User: Which surface of the ANTAR domain-containing protein does this 66-residue minibinder cover?

Target sequence: MTEQSLLATLAGVRLHLFHPDVQSARAFCASLTQLGCHAQHSWPLPTQAPGDAHLVMVAVEPHYQQALQPLFRGWRQAKIPVIALADGQNARLFPLLIELQPTAIAERTLNPFALIVQIIGTLQATRQYARQRVPAKSERLAQAKGMLMREYGLDESGAYRFMRSEAMNTRSSMEYTAERVINSLQK

Starting binder sequence: SKKEESQKAYSDFMEELMKNKNDSEAPLKIAEAFDKEIEKKGYELSEDQKAIVRFFIKIGKVLESQ

A model of the two together, with the target as the first chain:
């Protein structure tokens, strides 16, 4: 992965930020725009989940619970990743965060560097899952997982994690790693 | 070995960066200092690792200009 590949992750990406600190949100969106994103911020929370974003960031507080529930359902149904911006020291948020099922959780305070890193990681993980479901490539992946489950006694999630770790360690695609597993475990 | 030294230095850099990720100025300073250390010490990093360092510097400079 190159610097151009990392910047390409952001290029043309539509980002919505819902945060009550309008001044910090405006400055952050300006930085994202300079990095090549289409970033906008809004407050207060909308009544309906906008479907035109590639990623959403939204402030989560206990008193927003009723407004947040339908928004998170809408974004989840549209398969839009959501970063919840929440105070990590507020234990009262834990049940709400479990219920909302955000894609990722970041600090409530807008820390631009940390949040940009989180945005990239979230986008890359989401795109990687979508590619993983391509049928022709998934046939070899399913075969490799089955062989690992049989030979090493792993369940399906364990076989997937093993292949993921191997792919990361060798800097290879999951498809290439699946071929290596198949070839090495054949008699 | 040079590879083991390089990987430890990269790991230490990432740890320090993430420890300071919420600071407004520290991430850029940490990334720039490590970039100089790579050259000075001749660390053998992967292309991906070097790209990540340069990317963090790019982000830091954009944020500094705001």
């Amino acid at each position: 992965m190159t610097e151009q590949s990392l910047l390409a992750t952001l290029a043309g990406v539509r980002l919505h930020l819902f945060h009550p600190d309008v001044q910090s949100a405006r400055a952050f969106c300006a930085s994202l725009t300079q990095l090549g994103c289409h970033a906008q911020h809004s407050w207060p929370l909308p009544t309906q989940a906008p479907g035109d974003a590639h990623l959403v960031m939204v402030a989560v507080e206990p008193h927003y619970q009723q407004a947040l529930q339908p928004l998170f359902r809408g974004w989840r149904q549209a398969k839009i990743p959501v970063i919840a911006l929440a105070d990590g020291q507020n234990a009262r948020l834990f049940p709400l965060l479990i219920e909302l099922q955000p894609t990722a959780i970041a600090e409530r305070t807008l820390n631009p560097f940390a949040l940009i890193v989180q945005i990239i990681g979230t986008l890359q993980a989401t795109r990687q899952y979508a590619r993983q479901r391509v049928p022709a490539k998934s046939e070899r992946l399913a075969q490799a997982k089955g062989m690992l489950m049989r030979e090493y006694g792993l369940d399906e999630s364990g076989a997937y994690r093993f292949m993921r770790s191997e792919a990361m360690n060798t800097r290879s695609s999951m498809e290439y790693t699946a071929e290596r597993v198949i070839n090495s475990l054949q008699k | 070995s040079k590879k083991e030294e390089s990987q430890k230095a990269y790991s230490d850099f990432m740890e320090e960066l993430m420890k300071n990720k919420n600071d407004s100025e520290a991430p850029l300073k940490i990334a720039e200092a490590f970039d100089k250390e790579i050259e000075k010490k001749g660390y053998e990093l992967s292309e991906d690792q070097k790209a990540i360092v340069r990317f963090f510097i790019k982000i830091g400079k954009v944020l500094e200009s705001q």

Reply: It covers a largely helical, hydrophobic surface formed by the target's N-terminal stretch from M1 to L7, the helix bearing S31, Q34 and L35, and the segment from N111 to I120. The binder lays its third helix across these, while its own L17, K21 and P27 gather around target F113. Every structure described here, and every gain, loss or lack of change, is a computational estimate rather than a measurement.

User: Each round edits the best design so far, the reference. What does binder E15->W do to the starting design?

Reply: Predicted binding is weaker. Position 15 lies in helix 1, where neither glutamate nor tryptophan keeps a lasting contact with the target, so the contacts do not explain the loss.

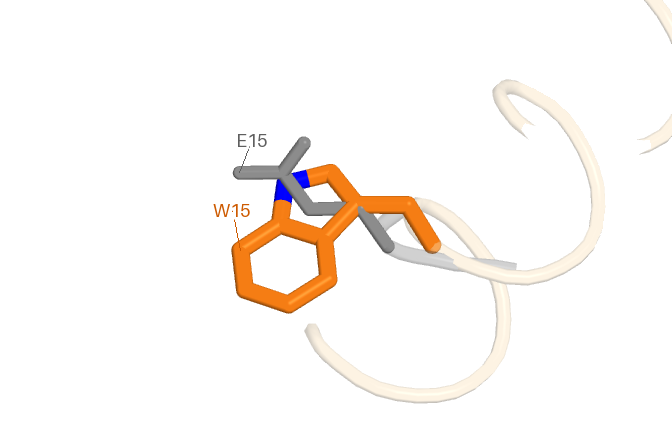
Binder E15->W, with the old side chain gray and the new one orange; target residues, blue in close-ups, are too distant to appear here. Throughout, dashed lines are the polar contacts of just the one model drawn; the description keeps to bonds found in a majority of the models.

User: What about P27->G, in the binder's second helix?

Reply: The predicted effect is strongly negative. Proline rests its ring against target F113, whereas the glycine variant cannot be placed reliably on the target. Glycine removes that nonpolar surface and loosens the backbone, and either could contribute.

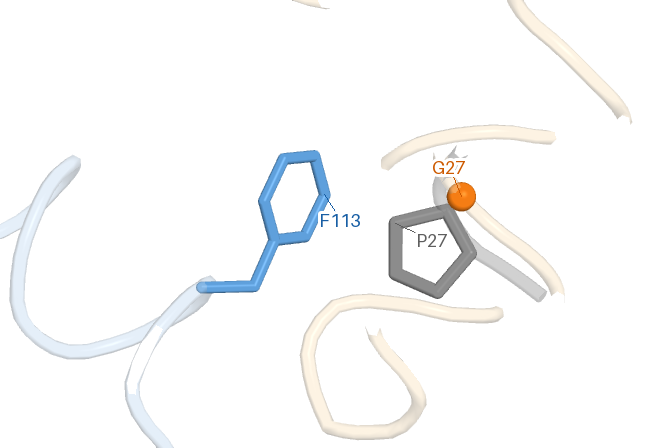
Binder P27->G beside target F113.

User: How does V62->L in helix 3 fare?

Reply: It is expected to reduce affinity. Valine touches target S31, Q34 and L35, and leucine loses Q34. Elsewhere, binder K58 gains contact with target E3 and L7, and binder I59 with target L35, but the salt bridge from binder R54 to target E3 disappears. Leucine's shape may fit this patch less well and shift the helix.

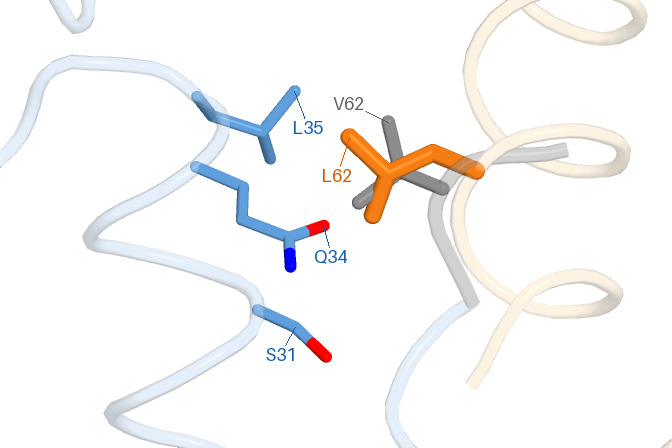
Binder V62->L with target S31, Q34 and L35.

User: And P27->W?

Reply: Predicted binding is far weaker. Where proline sat against target F113, there is now no dependable model of the complex. The large indole plausibly cannot fit the space that the compact proline occupies.

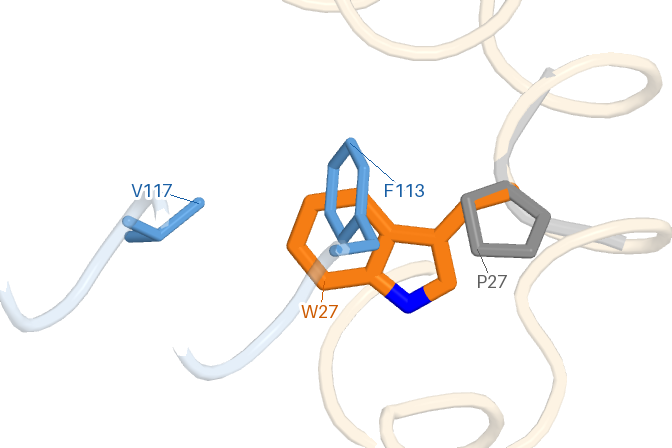
Binder P27->W, overlaid on the reference pose, with target F113 and V117.

User: What happens with L63->K, near the end of helix 3?

Reply: This edit is expected to reduce affinity sharply. Leucine nestles against target P112, F113 and I116, and the lysine variant has no trustworthy bound arrangement. A likely reason is the cost of burying a charge among nonpolar side chains.

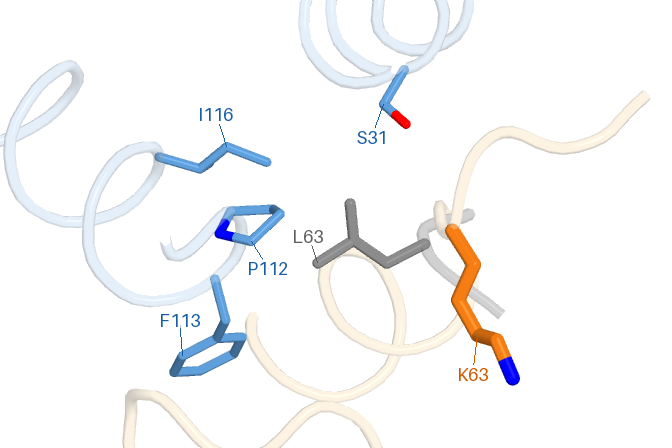
Binder L63->K, overlaid on the reference pose, with target S31, P112, F113 and I116.

User: What does P27->V give?

Reply: The predicted effect is negative, though milder than with glycine or tryptophan. Valine still touches target F113, so the loss is not a missing contact. Being close to proline in size, it may fit the space without reproducing the ring's shape or backbone restraint.

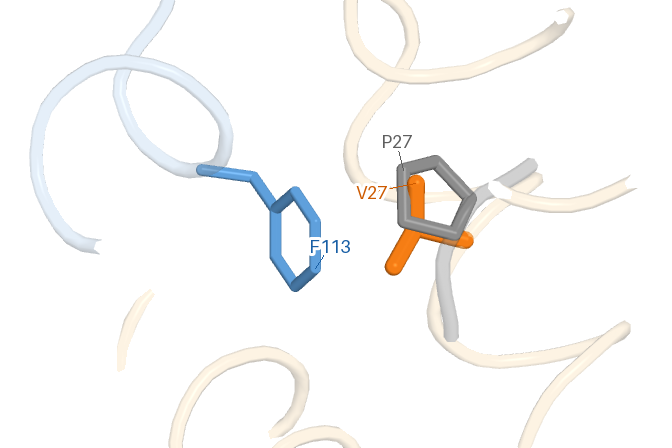
Binder P27->V next to target F113.

User: How about F56->L, in the middle of helix 3?

Reply: Predicted binding is weaker. Both side chains reach target F113, but phenylalanine offers a broad aromatic surface, which probably meets the target's ring better than the smaller leucine can.

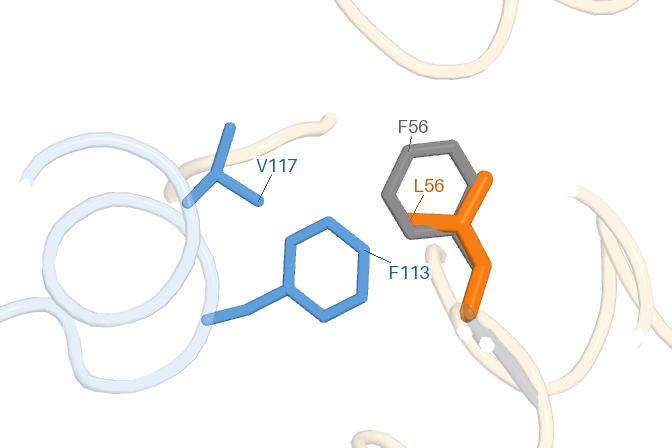
Binder F56->L with target F113 and V117.

User: And P27->L?

Reply: Leucine is expected to reduce affinity greatly. Proline's contact with target F113 gives way to a complex too uncertain to interpret. Taken together, the edits here suggest a tight space, with glycine supplying too little, leucine and tryptophan too much, and valine an imperfect match.

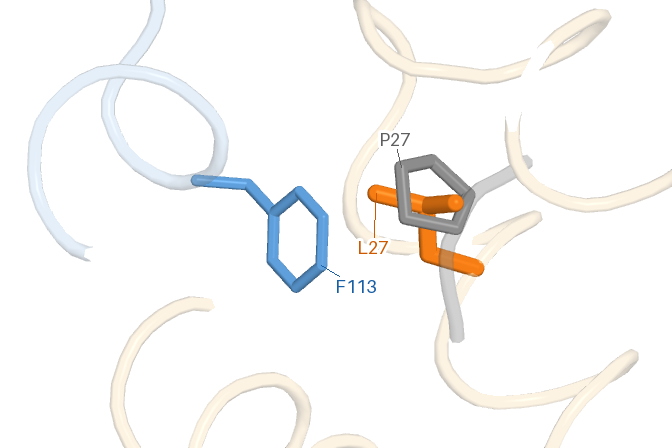
Binder P27->L alongside target F113.

User: What comes of K58->H in helix 3?

Reply: Predicted binding is about the same. Lysine only grazes target E3 and L7, while histidine settles against L7. That closer contact brings no evident advantage, and the edit is not kept.

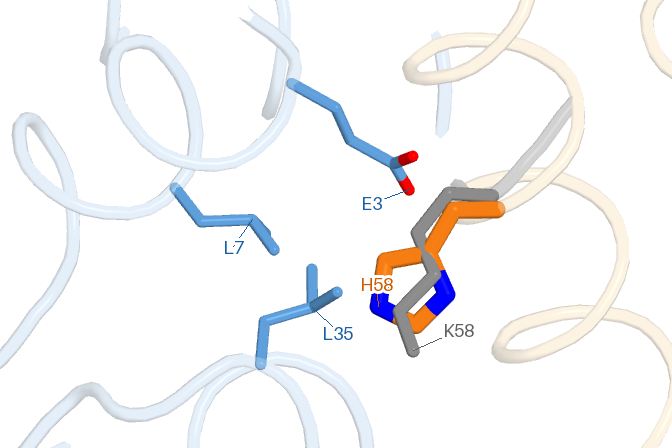
Binder K58->H with target E3, L7 and L35.

User: What about F55->Y, a turn earlier?

Reply: The predicted effect is neutral, so the reference stands. Phenylalanine lies against target L6, L7 and I120. Tyrosine retains L6 and L7 but loses I120, and the salt bridge between binder R54 and target E3 goes too. The added hydroxyl seems tolerated despite these losses.

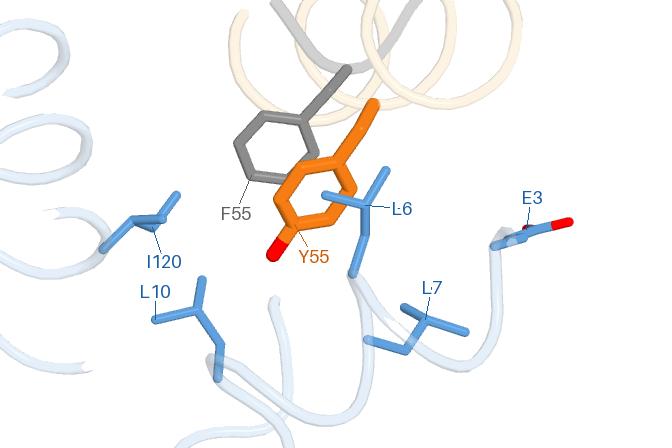
Binder F55->Y among target E3, L6, L7, L10 and I120.

User: How does N22->I, in the loop after helix 1, turn out?

Reply: It is expected to reduce affinity. Asparagine touches target N111 and hydrogen-bonds to it, whereas isoleucine, whose side chain cannot form that bond, merely brushes it. Binder F56 and K58 gain contact with target V117 and L7, respectively, while binder K21 and L63 lose target A114 and I116. The missing hydrogen bond is a plausible cause, though these shifts may also matter.

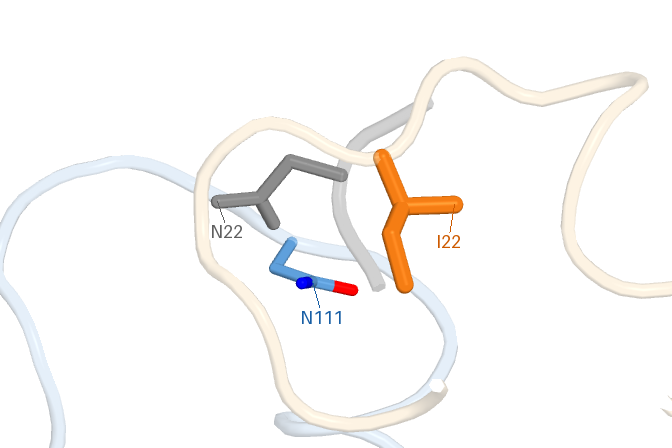
Binder N22->I near target N111, with the earlier binder overlaid on the new pose.

User: And Q66->M, at the binder's C-terminus?

Reply: Predicted binding is weaker, leaving the starting design as the reference. Glutamine touches target S31 and hydrogen-bonds to Q34. Methionine meets target A27 and S31 but gives up that bond, and the new contact apparently does not compensate.

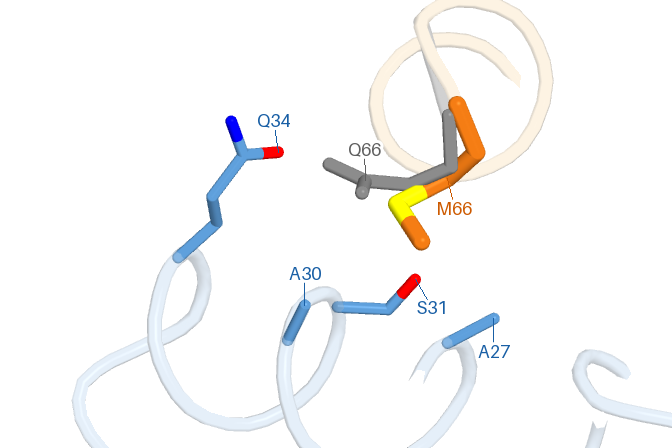
Binder Q66->M with target A27, A30, S31 and Q34.

User: What does F55->L do?

Reply: Predicted binding is stronger, and this variant becomes the reference. Leucine touches the same target residues as phenylalanine: L6, L7 and I120. Around it, binder R54, F56 and K58 gain close contact with target E3, V117 and L7, respectively. Binder D48 loses its hydrogen bond to the backbone of target M1, and binder V62 loses target S31. A smaller hydrophobic side chain may let helix 3 seat better than either aromatic ring allows.

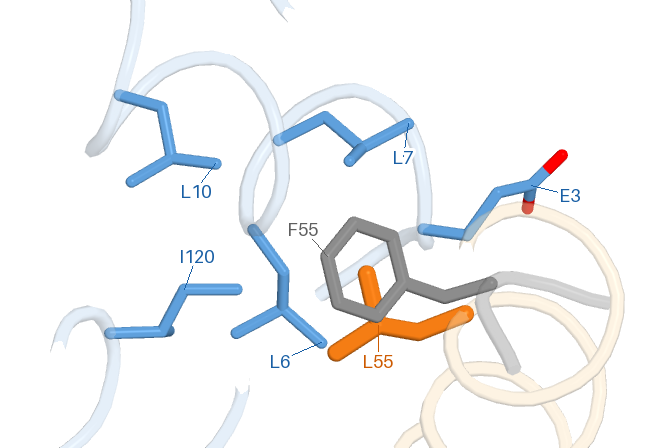
Binder F55->L among target E3, L6, L7, L10 and I120.

User: How does V62->F compare with that reference?

Reply: It is expected to enhance affinity greatly, and it is carried forward with L55. Valine in the reference reaches target Q34 and L35, and phenylalanine adds S31. Since leucine also touched S31 yet fared poorly, that contact alone is unlikely to be the explanation. The flat ring may cover this helix face more fully, although the leucine edit was made before L55 was present.

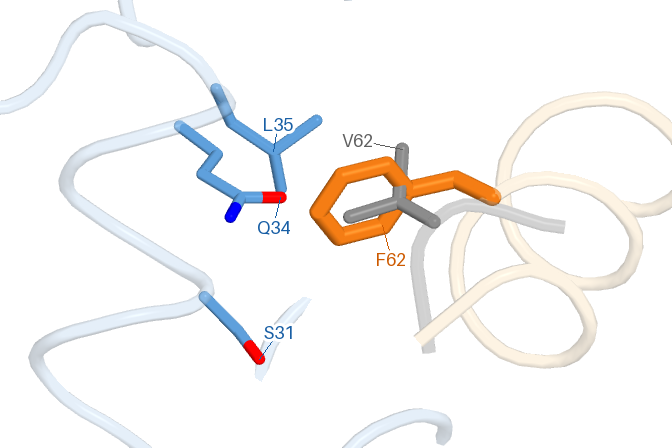
Binder V62->F with target S31, Q34 and L35.

User: What about L63->S?

Reply: The predicted effect is strongly negative, so leucine stays. It lies against target P112, F113 and I116, while the serine variant finds no convincing placement. With both a long charged residue and a small polar one faring badly, this site appears to need hydrophobic bulk.

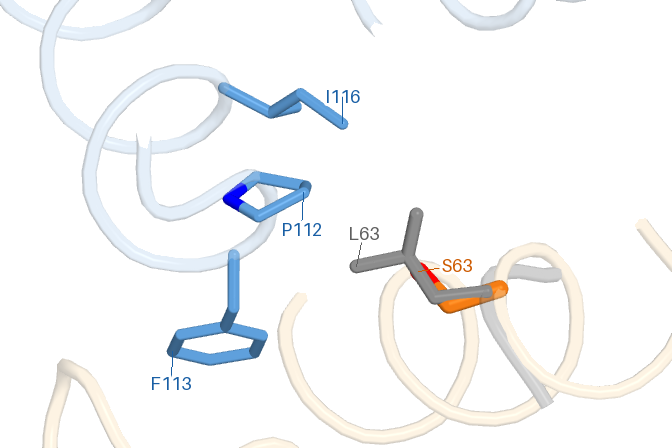
Binder L63->S, overlaid on the reference pose, with target P112, F113 and I116.

User: What happens with D48->S, early in helix 3?

Reply: Predicted binding is essentially unchanged, and the edit is set aside. Aspartate leans on target M1, which serine only skims. The hydrogen bond to M1 is already absent in this reference, so there may be little to lose.

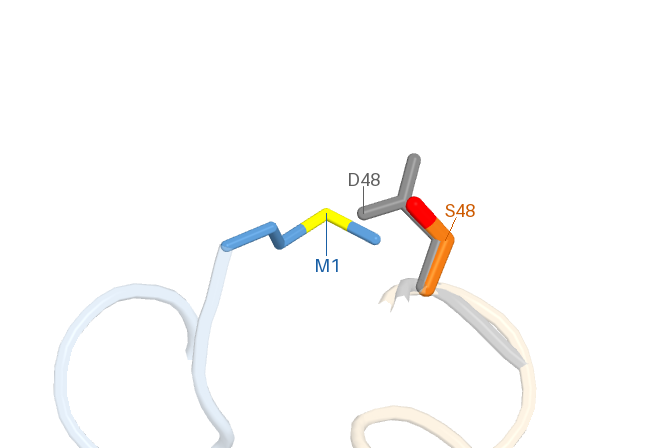
Binder D48->S beside target M1.

User: And D48->A?

Reply: The predicted effect is neutral, and the reference keeps D48. Alanine makes only glancing contact with target M1 compared with aspartate, while binder A51 picks up M1 and binder L55 picks up target E3. As with serine, the result suggests that the charge here contributes little.

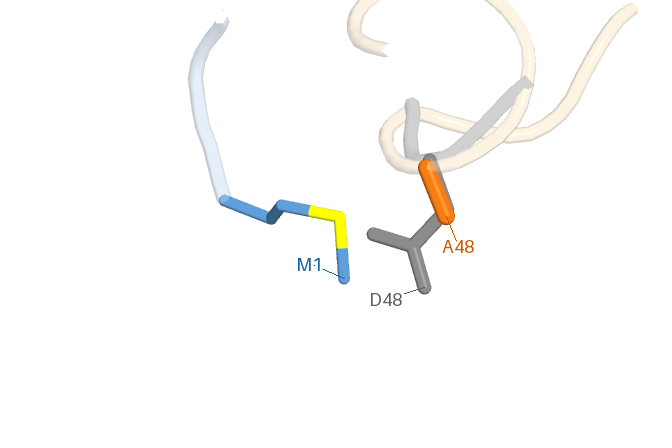
Binder D48->A next to target M1.

User: Which design is best overall?

Reply: The one combining F55->L and V62->F. Its predicted binding is far stronger than the starting design's, and its interface is modelled with confidence.

Final binder sequence: SKKEESQKAYSDFMEELMKNKNDSEAPLKIAEAFDKEIEKKGYELSEDQKAIVRLFIKIGKFLESQ

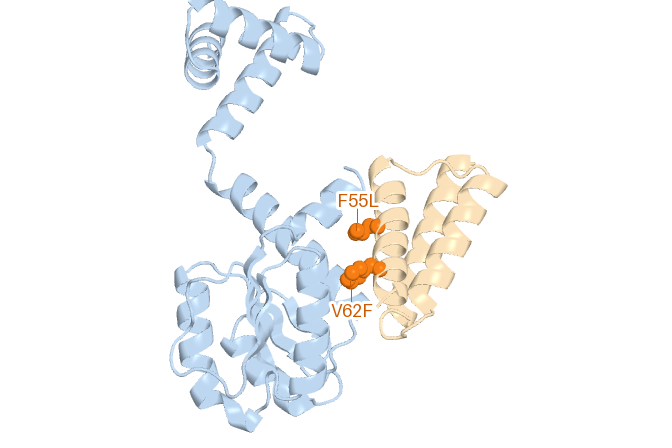
The whole final complex, with the target pale blue, the binder pale orange and the side chains changed by F55->L and V62->F as orange spheres.

User: So what does this target want from a binder?

Reply: The predictions favor a close hydrophobic fit around target F113, with compact proline at binder position 27, aromatic phenylalanine at 56 and leucine at 63. Binder L17, K21 and I59 also touch that ring, but no edit tests them. On the neighboring patches, the favored binder residues are leucine at 55, against target L6, L7 and I120, and phenylalanine at 62, across target S31, Q34 and L35. At the edges, the predictions prefer hydrogen-bonding amides, with binder N22 meeting target N111 and binder Q66 meeting target S31 and Q34. Binder positions 48 and 58 tolerate the replacements tried.

The predictions argue most strongly against glycine or bulky residues at 27 and polar or charged ones at 63. They also disfavor valine at 27, leucine at 56 or 62, tryptophan at 15, and trading the edge amides for nonpolar side chains.